Design review of a nanobody against FliK

The target was FliK, the flagellar hook-length control protein of Pseudomonadota, in a sequence that may represent a single domain. The binding site spanned a largely hydrophobic set of strands and the helices beside them, along with several loop residues.

Target sequence: GNESADPATRAWRARFTLNVEPAGPVHALITLSGDKTFVRMWAERPATAQQLRDGVAELSQALARAELKPGDILVREGTPPQPAPPR

Starting nanobody (VHH): QVQLQESGGGSVQAGGSLRLSCVASGSLAVVLFFDWYRQAPGKQRELVAGIFVVGITHYGDFVKGRFTISRDNAKNTVYLQMDSLKPEDTAVYYCAALALSKESGLGDYWGHGTQVTVSS

Folding the sequences together gives this model.
Amino acid sequence: GNESADPATRAWRARFTLNVEPAGPVHALITLSGDKTFVRMWAERPATAQQLRDGVAELSQALARAELKPGDILVREGTPPQPAPPR
Amino acid sequence: QVQLQESGGGSVQAGGSLRLSCVASGSLAVVLFFDWYRQAPGKQRELVAGIFVVGITHYGDFVKGRFTISRDNAKNTVYLQMDSLKPEDTAVYYCAALALSKESGLGDYWGHGTQVTVSS
């Protein structure tokens, strides 16, 4: 589910989990603060984490095309401390 | 607001191919995940395929390699290439998206569907 958001400050936080084969669980936390967008992703399977890392440039370009400034985009193996329920 | 519009549906003989497209537009920042679902008469809606913004894909078990999902992030468009079609694939196919809207953050969006009919 989504985290709380404050439209007046253009601050948004969203979490989601995708758990589909063959990727396995992928968790994401997306924070929009002002015009910057920060993305953290976790993949429980190493091959999936590598696919996410390989895709970071494409995600950064997608954000830039939408006139958002990409902040850090980080990919880790494992799970986040408090994963969101699957969507 | 974000809108999804499907196209490419139609009628085809068994063994044939179709390519569906779905374009996301509106106050859209990025589509994180596109899905295709289908619903045949008298059946529940079922997931056909999904694709994450970085290209990771998933397919329903019934697809068995016959369909290929892909996306063009520059055009905010998802495709479903459907090969070796069977009469059992006859259904309305729906595009769905998990997307960041510039106005409202993360949301779920659905298209209106496109009919696919496969004749034996």
């Amino acid at each position: 589910g989504n985290e709380s958001a404050d439209p007046a400050t253009r601050a948004w936080r969203a979490r989601f989990t995708l758990n589909v084969e063959p990727a396995g669980p992928v968790h994401a936390l997306i924070t929009l603060s002002g015009d910057k967008t920060f993305v953290r992703m976790w993949a429980e399977r190493p091959a999936t984490a590598q696919q996410l890392r390989d895709g970071v440039a494409e995600l950064s370009q997608a954000l830039a095309r939408a006139e958002l400034k990409p902040g850090d985009i980080l990919v880790r193996e494992g799970t986040p401390p408090q994963p969101a329920p699957p969507r | 607001q974000v809108q999804l519009q499907e196209s490419g549906g139609g009628s085809v003989q068994a063994g044939g191919s179709l390519r569906l497209s779905c374009v996301a537009s509106g106050s859209l920042a990025v589509v994180l995940f596109f899905d295709w679902y289908r619903q045949a008469p008298g059946k529940q809606r079922e997931l056909v395929a999904g694709i994450f913004v970085v290209g990771i894909t998933h397919y329903g078990d019934f697809v068995k390699g016959r369909f290929t999902i892909s996306r063009d992030n520059a055009k905010n468009t998802v495709y479903l290439q459907m090969d070796s079609l069977k009469p059992e694939d006859t259904a309305v196919y729906y595009c769905a998206a998990l997307a960041l809207s510039k106005e409202s953050g993360l949301g779920d969006y659905w298209g209106h569907g496109t009919q696919v009919t496969v004749s034996s």

All structures and binding effects described here were computed, and none was measured in a laboratory. Residues are numbered sequentially along each chain, without an antibody numbering scheme. Each mutant was built on the best design so far, called the baseline.

The first mutant carried I56→V in the binder's CDR2, where isoleucine rested against target Q51 and L52. It ranked far lower than the starting design and could not be placed reliably on FliK. Valine is only one carbon smaller, which suggests that this contact needed the full reach of isoleucine.

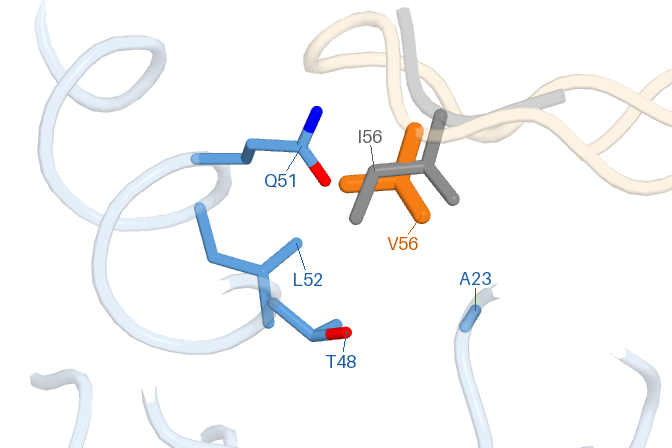
Binder I56→V, with the old side chain in gray, the new one in orange and target A23, T48, Q51 and L52 in blue. Each close-up shows one of several predicted models, with close polar atoms joined by dashes; some don't hold up in repeat predictions, and the text doesn't count them.

V54→L lengthened a CDR2 side chain that lay against target L52 and G55. Predicted binding was much weaker, and no dependable complex emerged. The shallow surface over a helical glycine may have suited compact valine better than leucine.

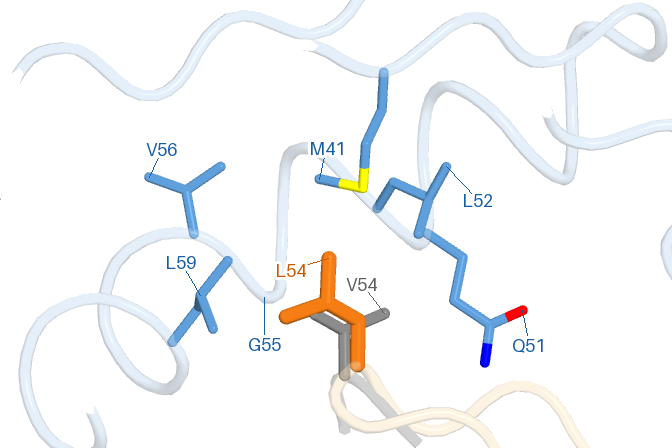
Binder V54→L with target Q51, L52, G55 and L59.

In CDR3, D108→H replaced an aspartate that formed a salt bridge with target R87. The mutant ranked about level with the baseline, which was retained. Histidine found no consistent partner, and binder L98 also lost contact with R87, so the salt bridge appeared to contribute little in this design.

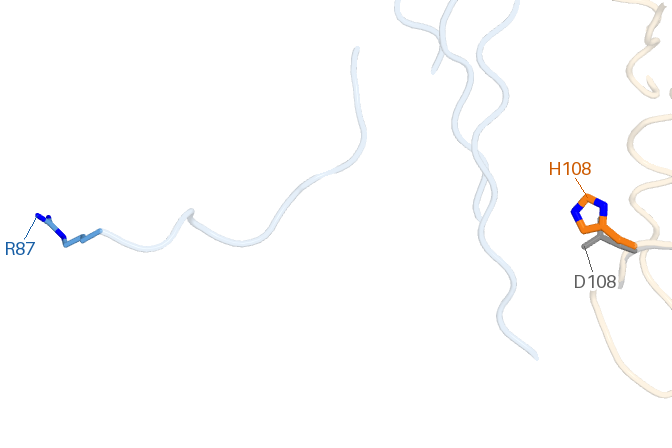
Binder D108→H with target R87.

L100→D and G105→Y were made together in CDR3, where the leucine leaned on target I30 and the glycine grazed target W12. The pair underperformed heavily in silico, leaving the binding mode uncertain. Putting a charge against I30 was a plausible cost, but its effect could not be separated from that of the tyrosine.

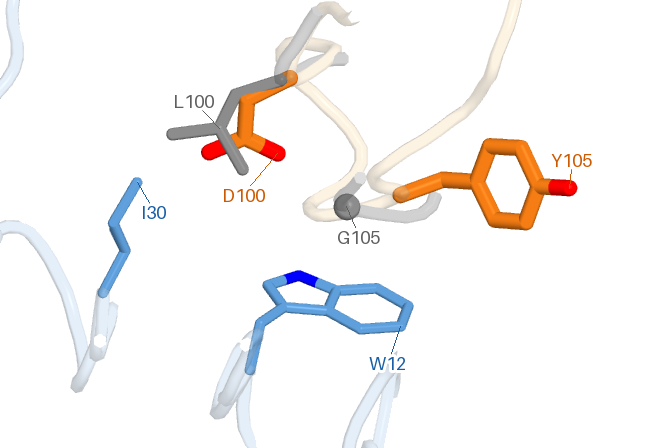
Binder L100→D and G105→Y with target W12 and I30.

G105→E changed only the glycine beside target W12. It was predicted to diminish binding sharply and gave no trustworthy arrangement of the two proteins. A carboxylate was probably a poor match for this nonpolar patch.

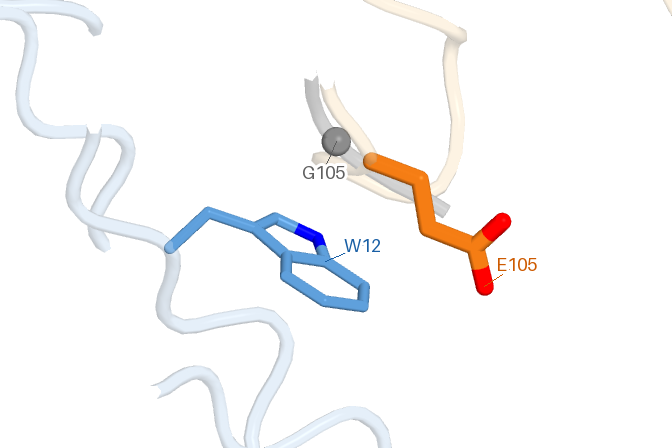
Binder G105→E with target W12.

The next mutant combined I56→Y, at the contact with target Q51 and L52, and K102→Q, at a CDR3 lysine that touched target A66 and hydrogen-bonded to its backbone. It ranked far lower, with no settled position on the target. Tyrosine may have crowded the helix, although losing the lysine could also have mattered.

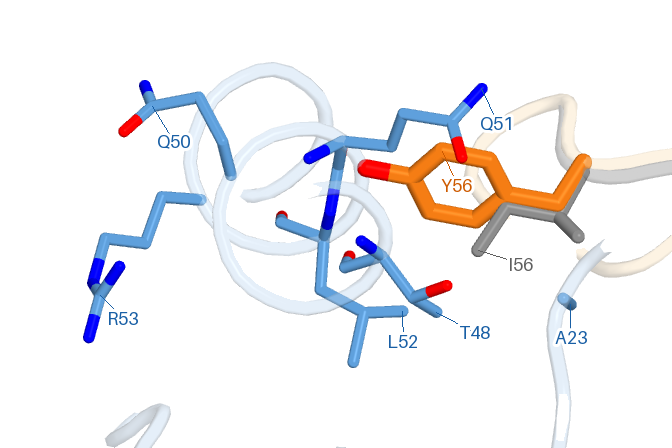
Binder I56→Y with target A23, T48, Q51 and L52.

A29→P altered a CDR1 residue in light contact with target A62, A66 and L68, while V53→K replaced a CDR2 valine seated on target L59. Predicted binding was far weaker, and the complex could not be modelled with confidence. Either a proline constraint on the loop or a charge against L59 could have been responsible.

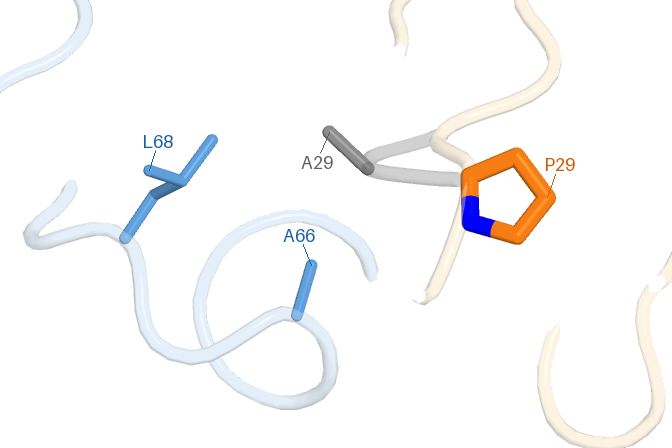
Binder A29→P with target A66 and L68.

L28→G removed a CDR1 side chain that only brushed target A66. This mutant outperformed the starting design by a wide margin in silico and became the baseline. Glycine itself made only faint contact with target A66 and L68, but the interface shifted around it. Binder V30 gained contact with target A62 and binder L100 with target L68, while binder K102 left A66 and formed a backbone hydrogen bond with target W12. Binder L32 lost its contact with target I30. Removing the bulky leucine probably let the loops settle more favorably.

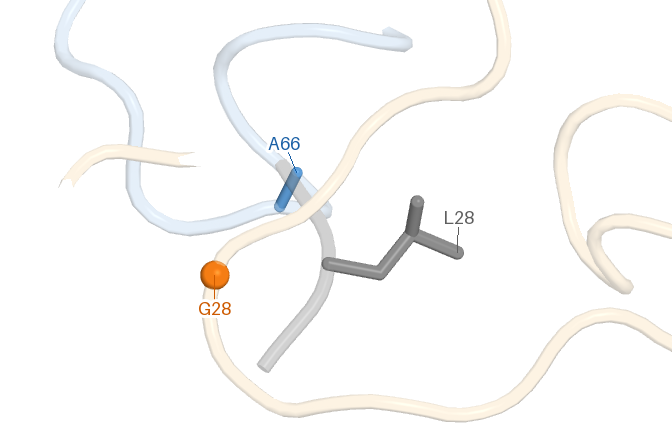
Binder L28→G with target A66.

On that baseline, H58→Y changed a CDR2 residue lying against target V20, and G105→L added a side chain next to target W12. The pair was predicted to boost binding, and both mutations were carried forward. Y58 contacted target L18 and V20 and hydrogen-bonded to R87, while L105 covered target W12, A14 and L32. Binder F33 gained contact with target F16, though binder F52 and L98 gave up some packing. Broader hydrophobic coverage of the strands was the likely benefit, but neither mutation was tested alone.

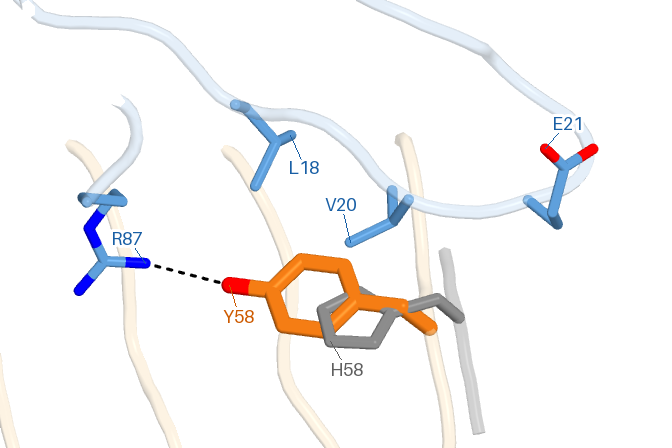
Binder H58→Y with target L18, V20, E21 and R87.

L106→P replaced a CDR3 leucine that sat on target A14. The mutant ranked far below the baseline. Proline still reached A14 and added W12, but binder F52 lost target F16, binder K102 lost target L32, and the hydrogen bond from binder Y58 to R87 disappeared. A more constrained backbone may have shifted the interface in ways that new contacts, including a salt bridge from binder D108 to R87, did not offset.

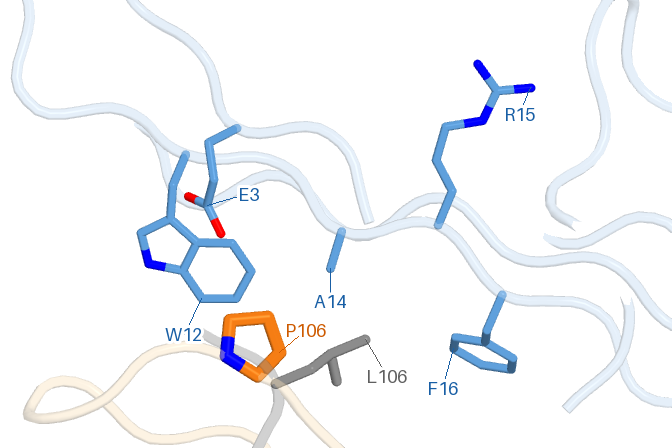
Binder L106→P with target E3, W12, A14 and F16.

V30→I enlarged a CDR1 residue touching target A62 and L63, and F52→Y added a hydroxyl to a CDR2 ring nestled among target F16, M41 and L52. Together they made predicted binding much weaker. The isoleucine added target A66, whereas the tyrosine exchanged its former partners for target L18, and a salt bridge from binder D35 to target R87 was lost. The hydroxyl may have been unwelcome in that nonpolar pocket, though V30→I could have shared the blame.

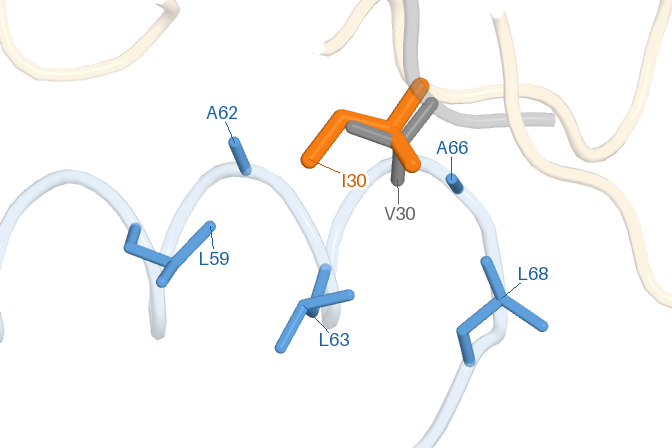
Binder V30→I with target A62, L63 and A66.

S101→Y put a large ring at a CDR3 position that skimmed target L32 and L68. It underperformed severely in silico, and no reliable bound structure was obtained. There may have been too little room for tyrosine.

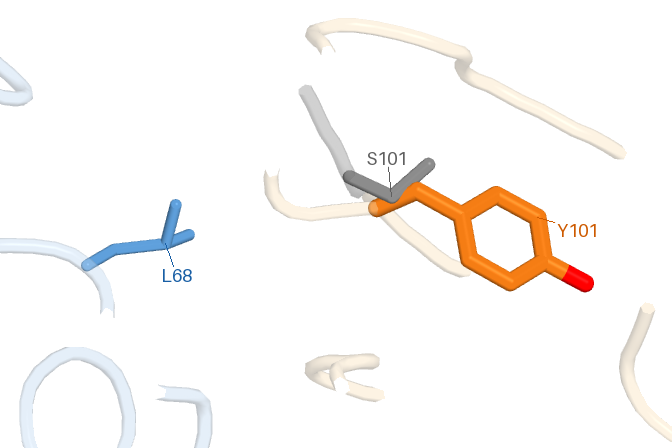
Binder S101→Y with target L68.

Y58→M and L105→G removed the tyrosine that engaged target L18, V20 and R87 and the leucine that covered target W12, A14 and L32. This combination ranked far lower. Methionine kept only V20, and glycine scarcely reached W12. The result supported the value of Y58 and L105 as a pair, without showing which mattered more.

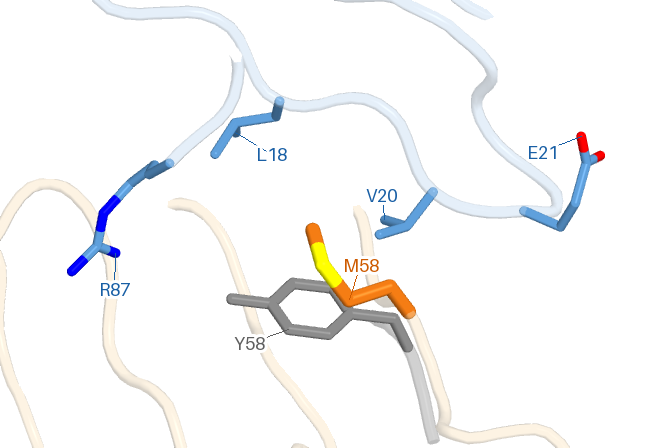
Binder Y58→M with target L18, V20, E21 and R87.

F52→W enlarged the ring among target F16, M41 and L52, and L98→N changed a CDR3 residue in marginal contact with target R87. The two were predicted to diminish binding greatly. Tryptophan kept target L52 but traded F16 and M41 for L18 and V26, and asparagine had no stable partner. Binder F33, D35 and Y58 all lost interactions with R87. The larger ring probably fitted the pocket poorly, although its effect was not isolated.

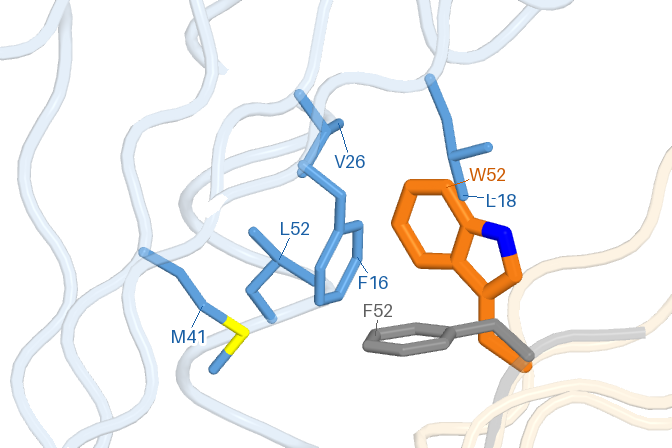
Binder F52→W with target F16, L18, V26, M41 and L52.

F33→I replaced a CDR1 ring that lay against target F16, L18 and R87. Predicted binding was stronger, and the mutant became the baseline. Isoleucine kept the same partners, while binder V54 gained target L59 and binder L98 regained F16 and R87. The hydrogen bond from binder Y58 to R87 was lost. The smaller side chain may have let its neighbors close in on the target.

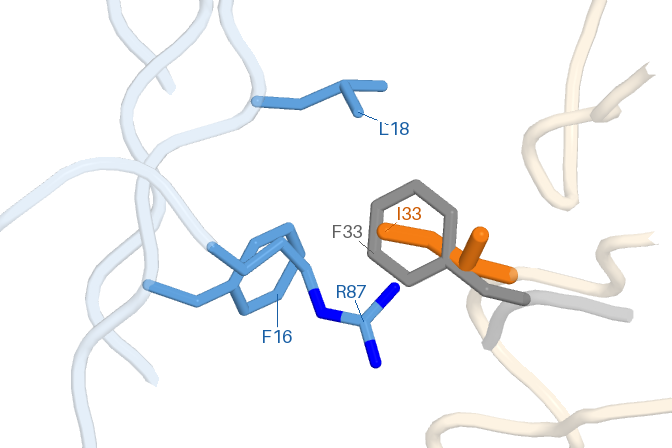
Binder F33→I with target F16, L18 and R87.

G28→T added a small side chain where glycine lightly touched target A66 and L68. Predicted binding was essentially unchanged, so glycine stayed. Threonine met target A66 and E67, and binder V30 also reached A66, but these added contacts brought no clear benefit. The position evidently did not require glycine's flexibility.

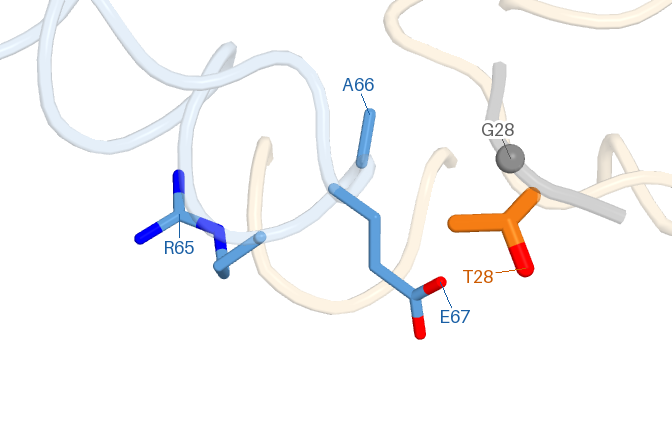
Binder G28→T with target R65, A66 and E67.

The best design overall carried L28→G, F33→I, H58→Y and G105→L. It ranked far higher than the starting nanobody, and its interface was predicted with confidence.

Final sequence: QVQLQESGGGSVQAGGSLRLSCVASGSGAVVLIFDWYRQAPGKQRELVAGIFVVGITYYGDFVKGRFTISRDNAKNTVYLQMDSLKPEDTAVYYCAALALSKESLLGDYWGHGTQVTVSS

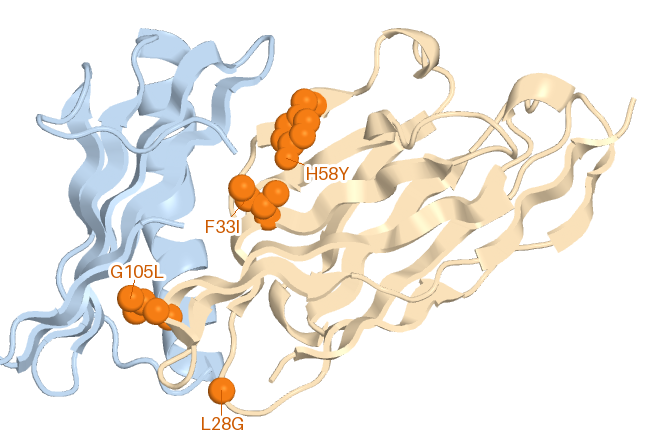
The final complex, with FliK in pale blue, the nanobody in pale orange and the side chains that differ from the start as orange spheres.

The predictions favored closely fitted hydrophobic side chains across FliK's strands and helices. In CDR2, that meant phenylalanine at 52 against target F16, M41 and L52, valines at 53 and 54 near target L59, and isoleucine at 56 against target A23 and L52. Over the strands, they favored isoleucine at binder 33 on F16 and L18, and the combination of tyrosine at 58 on L18 and V20 with leucine at 105 around W12 and A14. Binder leucines 98, 100 and 106 extended this surface, and position 28 did best with a small residue, glycine or threonine. The polar links from binder D108 and Y58 to target R87 appeared less important, since each could be lost without a lower ranking.

The predictions disfavored even small size changes in CDR2, namely leucine at 54 and valine at 56, as well as tyrosine at 101, glutamate at 105 and proline at 106. Charges at binder 53 or 100 and larger aromatic side chains at 52 or 56 also looked risky, although that evidence came only from double mutants.